# Side-chain swaps in a minibinder against a Mucilaginibacter DUF4468 protein

Target, a DUF4468 domain-containing protein from Mucilaginibacter: MQKIHIRYLFFTLCILMPLVNYAQQDTTRIPIPMKNGKIYYEQTFASSKGKSELFELAGKWFASTFPDEPQALYKADKATGQITGTGMFKVITSNTGNYYWLKFDVAITVTDAGCFVTIGNYYEKPIEKGISNQYSKISYRWWDYRQGHPWSAEDKTLFNGLNQNTLQVISSFKQSINQ

Starting binder, 66 residues: PAFPPMSPEEIEAFRREMDALEPLDITDEQVARLRDALDETAGTPMAPEVRRILHKRYVARARADQ

Predicted starting complex, target first:
Amino acid sequence: MQKIHIRYLFFTLCILMPLVNYAQQDTTRIPIPMKNGKIYYEQTFASSKGKSELFELAGKWFASTFPDEPQALYKADKATGQITGTGMFKVITSNTGNYYWLKFDVAITVTDAGCFVTIGNYYEKPIEKGISNQYSKISYRWWDYRQGHPWSAEDKTLFNGLNQNTLQVISSFKQSINQ
Amino acid sequence: PAFPPMSPEEIEAFRREMDALEPLDITDEQVARLRDALDETAGTPMAPEVRRILHKRYVARARADQ
Repeated sequence: MQKIHIRYLFFTLCILMPLVNYAQQDTTRIPIPMKNGKIYYEQTFASSKGKSELFELAGKWFASTFPDEPQALYKADKATGQITGTGMFKVITSNTGNYYWLKFDVAITVTDAGCFVTIGNYYEKPIEKGISNQYSKISYRWWDYRQGHPWSAEDKTLFNGLNQNTLQVISSFKQSINQ
Repeated sequence: PAFPPMSPEEIEAFRREMDALEPLDITDEQVARLRDALDETAGTPMAPEVRRILHKRYVARARADQ
């Protein structure tokens, strides 16, 4: 029977003990827009193409942009100009290829004057061997920060990737409706 | 130097101890320590195990909030 190393015991106790060291506050900021304490993006795009053409372009964009979401629920209501559904992209968080799927709500309102896009309600799923295929709310990491717990390096990379990829999604929408 | 390697037996023992925890009994302070441990174990076989318990805890919270 092999003796468990003292390092294993020390590592495990550092996680479980109530009197473990004082963590240093990380002041790095990522400029993520917020509404009511939740991550929330919105953008208005003016256009002279007219509601019917913009609606067709927005619907085409939505249908082609998120191929990785299995059977994304995409609802389009031409009378109201509303298109809603789920968006999805990867964020790579390590040099060893560890990554997260992020999924979020996308809503588009089309009018005669242009389009209004909103993105929010983010969920996360780490992709790694032995980790469950279930999503959680990314806001729990943000809540921990607000309680005075510093961001981990993985938190920083994840939130930076969320922001950069969401801005790319919005930019691709702009490009699609201007064609 | 990087976080020293742990044997497969030590990694399995950690997995078993973490799996014995009720996820909702893991406190927010312990979550913070698990996030610190993820930084300390980065690039080693322990990092997936730390991430696994963190994810399990977050999923349990999401279900309880539903």

The site runs mainly from the target's Glu124 to Asp155, combining acidic side chains with exposed hydrophobic ones such as Ile131 and Tyr140. The binder meets it with helices 2 and 3, and in the starting model also lies against the target's greasy N-terminal stretch.

All structures and binding effects here come from computer modelling, with nothing measured. Each design is made from, and compared with, the best so far, called the template.

## Ala62 to Leu

The binder's Ala62, in helix 3, rests against the target's Tyr140 and hydrogen-bonds to it through the backbone. With leucine, the design is predicted to bind worse. No reliable pose emerges, but a branched side chain may be awkward so close to the ring.

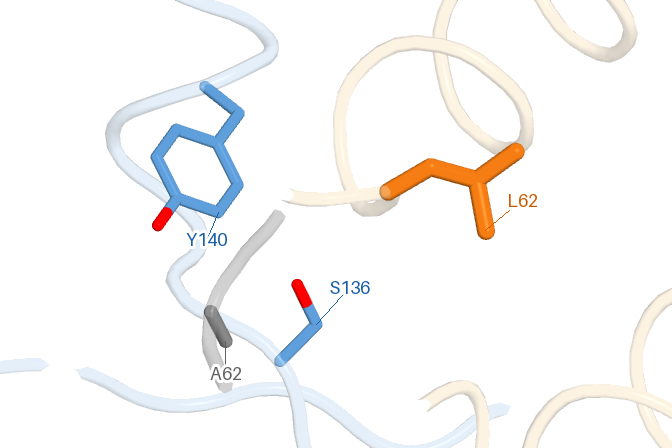
Ala62 to Leu, overlaid on the earlier pose by the target's Ser136 and Tyr140, with the old side chain gray, the new one orange and target residues blue. Dashes in these pictures mark polar contacts in a single prediction; the text follows the consensus of the predictions, so the two can differ.

## Arg61 to Ser

The neighboring Arg61 lies against the target's Tyr140 and Trp143. On swapping in serine, the modelled interaction gets weaker and the binder's placement becomes uncertain. Serine is probably too short to cover those rings as arginine does.

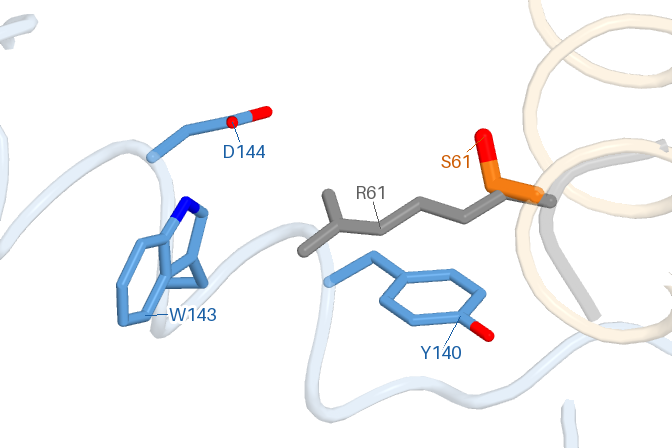
Arg61 to Ser, overlaid on the earlier pose near the target's Tyr140, Trp143 and Asp144.

## Asp36 to Gln

Asp36, in binder helix 2, has no lasting contact with the target. The glutamine design is predicted to bind far better and becomes the template. Gln36 hydrogen-bonds to the backbone of the target's Pro150, the binder's His55 gains contact with target Tyr135, and some N-terminal contacts fall away. Longer reach may help, as may removing a negative charge near an acidic surface.

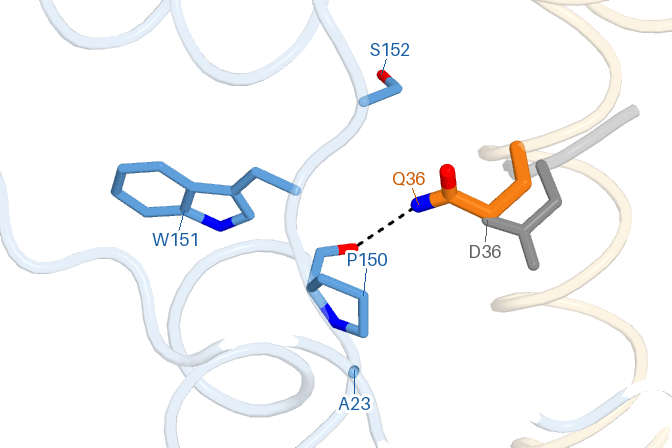
Asp36 to Gln beside the target's Pro150, Trp151 and Ser152.

## Arg52 to Glu

In helix 3, Arg52 leans on the target's Ile131. Reversing its charge makes the modelled interaction much weaker. Glu52 still touches Ile131, but the binder shifts, and its Arg35 and Gln36 lose their hydrogen bonds to target Pro150. The cost seems to lie in the altered pose more than in the local packing.

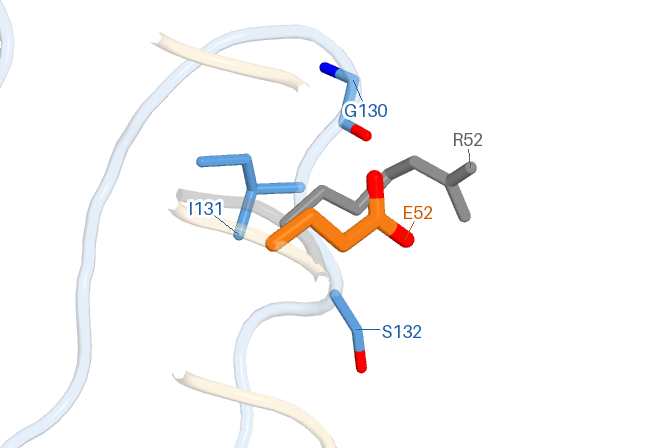
Arg52 to Glu near the target's Gly130, Ile131 and Ser132.

## Glu17 to Leu

Glu17, in helix 1, holds no steady target contact in this template. The leucine design is predicted to bind much worse and has no dependable pose. The contacts offer no explanation.

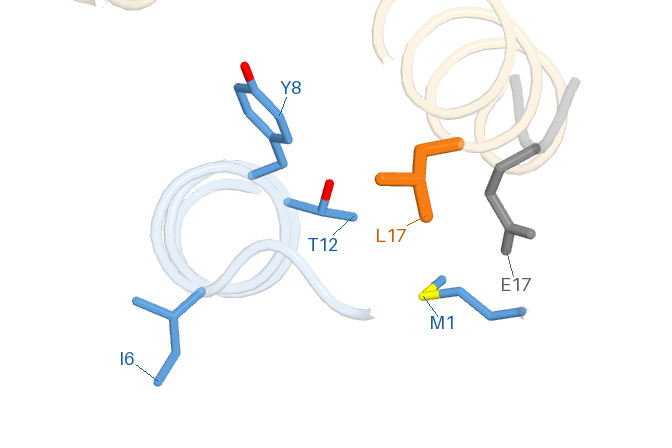
Glu17 to Leu with the target's Ile6, Tyr8 and Thr12.

## Glu40 to Leu and Arg63 to Glu

The binder's Glu40 makes no consistent contact, and its Arg63 only grazes the target's Gln134. Together, the swaps weaken the modelled interaction. Leu40 meets target Met17 and Glu63 hydrogen-bonds to Gln134, but the pose moves, separating binder Arg35 from target Pro150 and binder Arg52 from target Ile131. The new contacts apparently fail to offset the losses, though neither swap can be singled out.

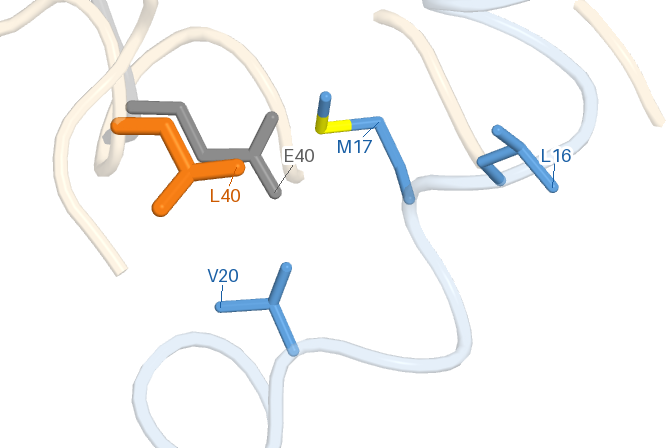
Glu40 to Leu near the target's Leu16, Met17 and Val20.

## Pro1 to Met

Pro1, at the binder's tip, has no regular partner on the target. Predicted binding is essentially unchanged with methionine, which finds no partner either. The template keeps proline.

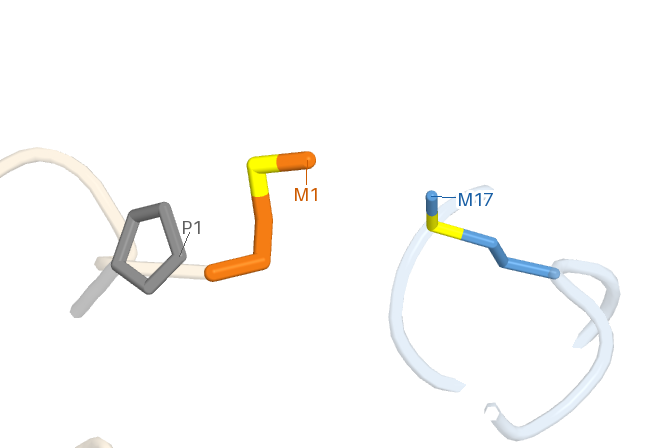
Pro1 to Met with the target's Met17.

## Pro48 to Arg and Tyr58 to Arg

Both sit in helix 3, where Pro48 brushes the target's Glu128 and Tyr58 lies against its Tyr140 and Arg141. This design is predicted to bind far worse. Arg48 reaches target Glu128 and Ile131. Arg58 forms a salt bridge with target Glu124, but gives up Tyr140 and sits beside the like-charged Arg141. The binder's Arg35 also loses its salt bridge to target Asp144. Trading an aromatic ring for a repelled charge is a plausible cause, although the swaps are not separated.

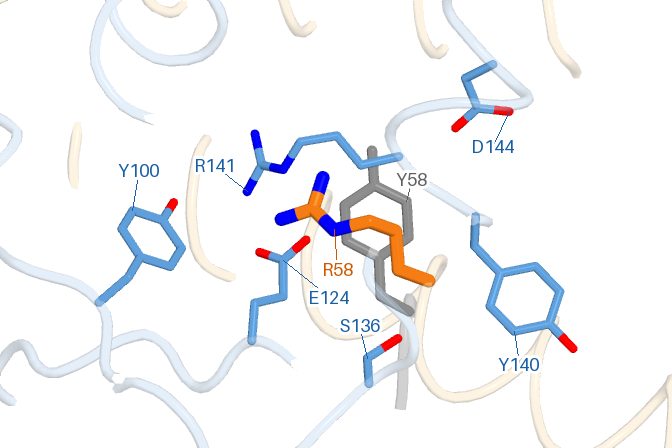
Tyr58 to Arg among the target's Glu124, Tyr140, Arg141 and Asp144.

## Phe3 to Leu and Arg51 to Lys

Phe3, in the binder's opening loop, touches the target's Leu13. Arg51, in helix 3, forms salt bridges with target Glu128 and Glu154 and contacts Asn98 and Pro126. The modelled interaction gets much weaker, with no trustworthy pose. Lysine keeps the charge but may not span both glutamates as arginine's broad tip can. The loss of the Phe3 ring could also contribute.

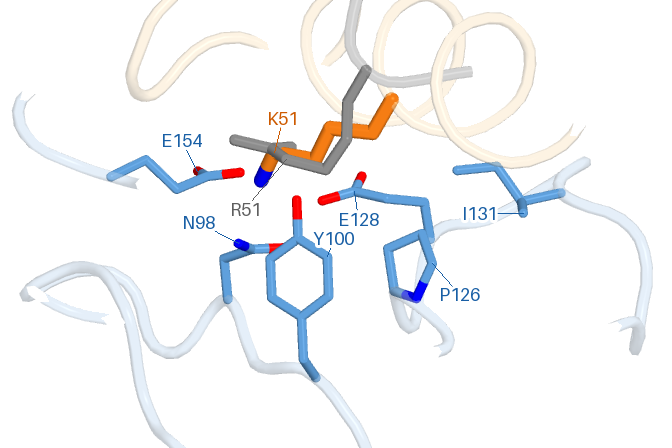
Arg51 to Lys, overlaid on the earlier pose near the target's Pro126, Glu128 and Glu154.

## Pro48 to Thr

Here Pro48, with its glancing contact to the target's Glu128, is swapped alone. The design is predicted to bind better and takes over as the template. Thr48 hydrogen-bonds to Glu128 and fits against target Ile131, while the binder's Arg51 also settles onto Ile131 and its His55 bonds to the backbone of target Ser132. Threonine's hydroxyl and methyl groups seem well matched to an acid beside a hydrophobic side chain.

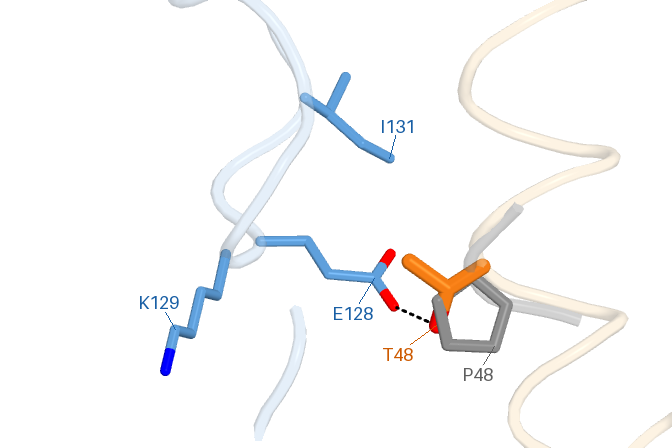
Pro48 to Thr by the target's Glu128, Lys129 and Ile131.

## Arg52 to Glu alongside Thr48

Arg52 still rests on the target's Ile131 in the new template. This time, glutamate leaves the modelled interaction about level, and the swap is not kept. Glu52 retains Ile131 and bonds to the backbone of target Ser132. The pose shifts again, costing the bonds from binder Arg35 to target Asp144 and from binder Gln36 to target Pro150. Thr48 may supply enough grip on this loop to make the swap tolerable.

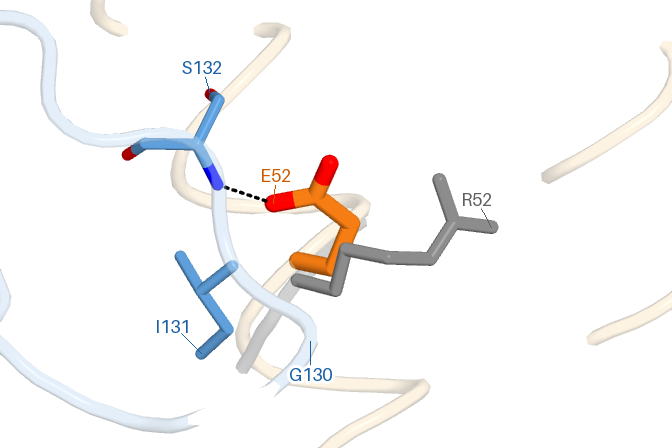
Arg52 to Glu with the target's Gly130, Ile131 and Ser132.

## Val31 to Phe and Val59 to Gly

Val31, in helix 2, skims the target's Asp144, and Val59, in helix 3, sits against its Gln134. The pair is predicted to bind far worse, and the model cannot place the binder with confidence. Phenylalanine may crowd the interface, while glycine removes packing and tends to loosen a helix. Either could be responsible.

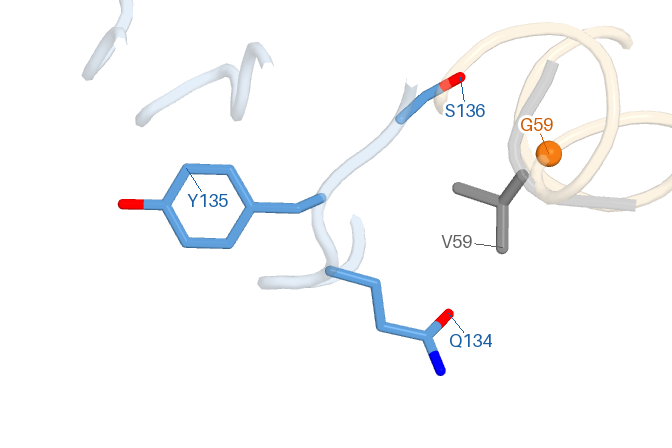
Val59 to Gly, overlaid on the earlier pose near the target's Gln134, Tyr135 and Ser136.

## Ala62 to Met

Ala62, still against the target's Tyr140, now becomes methionine. Predicted binding hardly moves, so alanine stays. Met62 spreads across target Tyr123, Tyr135, Ser136, Lys137 and Tyr140, but the backbone bonds from binder positions 61 and 62 to Tyr140 disappear, as does binder Gln36's bond to target Pro150. Gains and losses may cancel. A flexible chain seems to fit where branched leucine, on an earlier template, did not.

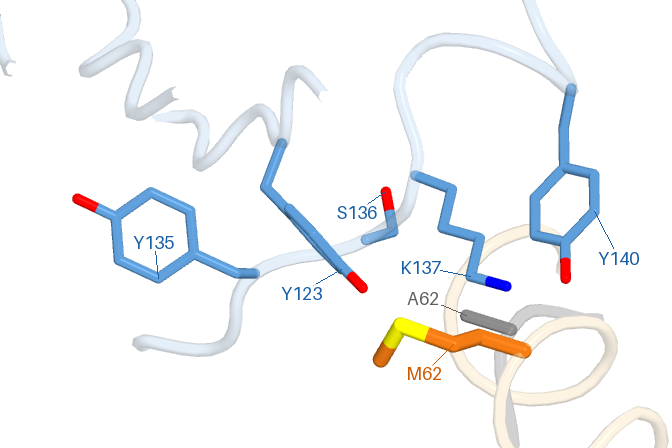
Ala62 to Met among the target's Tyr123, Tyr135, Lys137 and Tyr140.

## Asp39 to Glu and Thr48 to Tyr

The binder's Asp39 contacts the target's Ser152 and bonds to the backbone of Ala153, while its Thr48 engages target Glu128 and Ile131. With both swapped, the modelled interaction is much weaker and no convincing pose remains. Each swap lengthens a side chain that already reaches its partner, so either may overshoot.

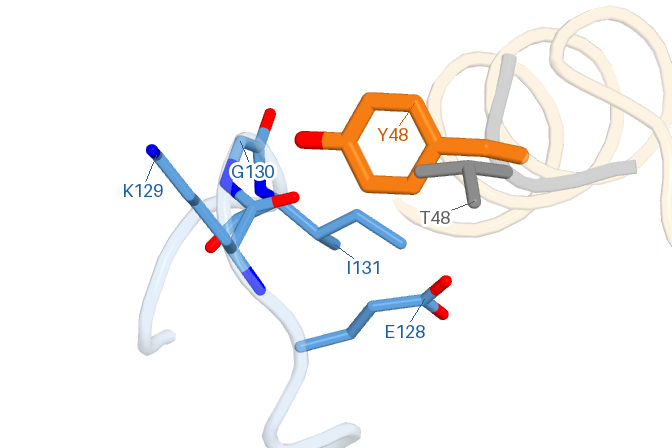
Thr48 to Tyr, overlaid on the earlier pose near the target's Glu128 and Ile131.

## Ala2 to Pro and Leu24 to Ala

Ala2 and Leu24 lie in binder loops, neither in steady contact with the target. This design is predicted to bind better, and both swaps enter the template. The new residues make no steady contact either. The pose shifts, bringing binder Arg35 onto target Trp151 and parting binder Arg33 from target Ile15. The effect is presumably indirect and cannot be assigned to one swap. Binder Gln36 also loses its bond to target Pro150, so that bond appears dispensable.

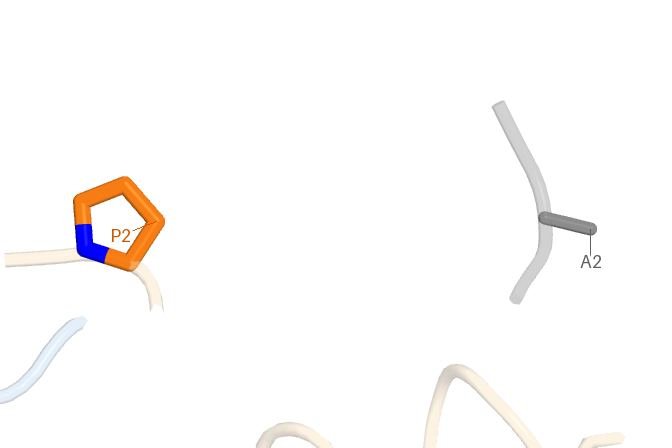
Ala2 to Pro, with the old binder overlaid on the new pose and no target residue near enough to draw.

## Leu38 to His and Asp65 to Met

Leu38, in helix 2, lies along the target's Glu154, and Asp65, in helix 3, hydrogen-bonds to its Tyr140. The modelled interaction weakens sharply, leaving the pose unresolved. Histidine may pack less well than leucine, and methionine cannot match aspartate as a hydrogen-bond acceptor. Their separate effects are unknown.

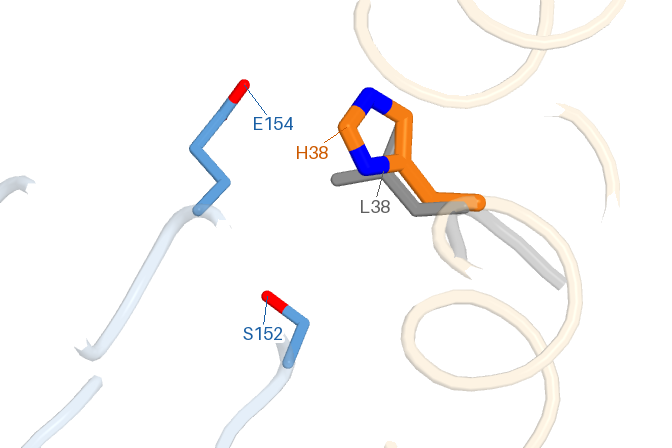
Leu38 to His, overlaid on the earlier pose by the target's Ser152 and Glu154.

## Ala32 to Gly

Ala32, in helix 2, presses on the target's His149. With glycine, the design is predicted to bind worse. Contact with His149 dwindles, and the binder's Arg35 stays beside target Asp144 but loses the salt bridge. Alanine's methyl group probably provides both packing and helix stability.

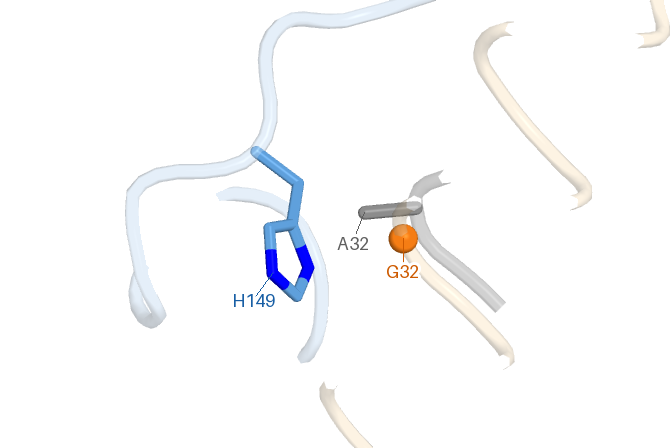
Ala32 to Gly beside the target's His149.

## Arg35 to Met and Arg63 to Gln

The binder's Arg35 forms salt bridges with the target's Asp144 and Asp155 and lies against Trp151, whereas its Arg63 only just reaches target Gln134. The modelled interaction becomes far weaker. Met35 keeps only packing against Asp155, and Gln63 remains as marginal as before. Losing the salt bridges is the likelier cause, though neither swap is tested alone.

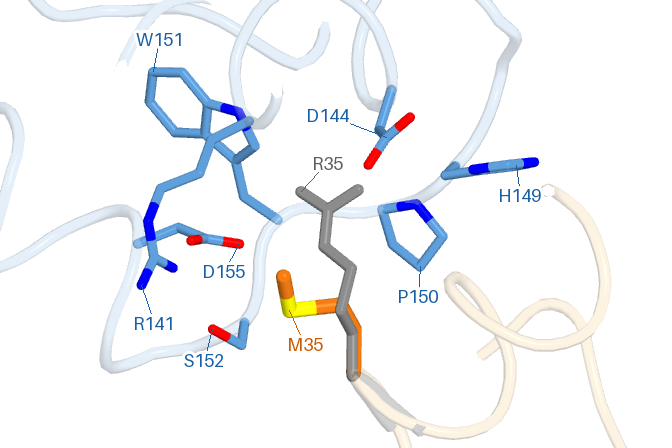
Arg35 to Met near the target's Asp144, Trp151 and Asp155.

## The best design and what the target wants

The best design carries Ala2 to Pro, Leu24 to Ala, Asp36 to Gln and Pro48 to Thr. It is predicted to bind far better than the start, through a confidently modelled interface that no longer involves the target's N-terminal stretch.

Final binder: PPFPPMSPEEIEAFRREMDALEPADITDEQVARLRQALDETAGTPMATEVRRILHKRYVARARADQ

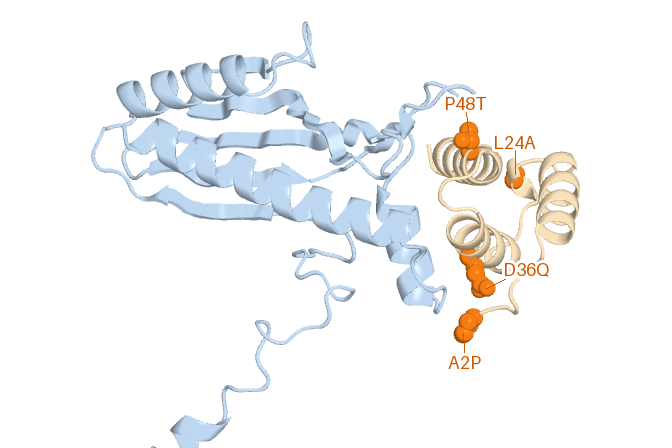
The final complex, with the target pale blue, the binder pale orange and the side chains that differ from the start as orange spheres.

On binder helix 2, the predictions favor arginine at 35 to pair with the target's Asp144 and Asp155, alanine at 32 against its His149, and glutamine over aspartate at 36. Leu38 and Asp39 complete this edge, against target Ser152 to Glu154.

On helix 3, they favor a compact hydrogen-bonding threonine at 48 and arginine at 51 for the target's Glu128 and Glu154. The binder's His55 fits the target loop around Ile131, and its Val59 meets target Gln134. The target's Tyr140 is enclosed by the binder's aromatic Tyr58, long Arg61, small Ala62 and hydrogen-bonding Asp65. Support for positions 35, 38, 39, 51, 58, 59 and 65 comes from contacts and paired swaps only, and His55 is never varied.

The predictions argue against glycine at 32, serine at 61, and leucine at 17 or 62, and suggest caution with positive charge beside the target's Arg141. Glutamate at 52 is neutral at best. Extra contacts alone do not ensure stronger predicted binding, particularly when they displace the existing bonds to the target's Asp144 and Tyr140.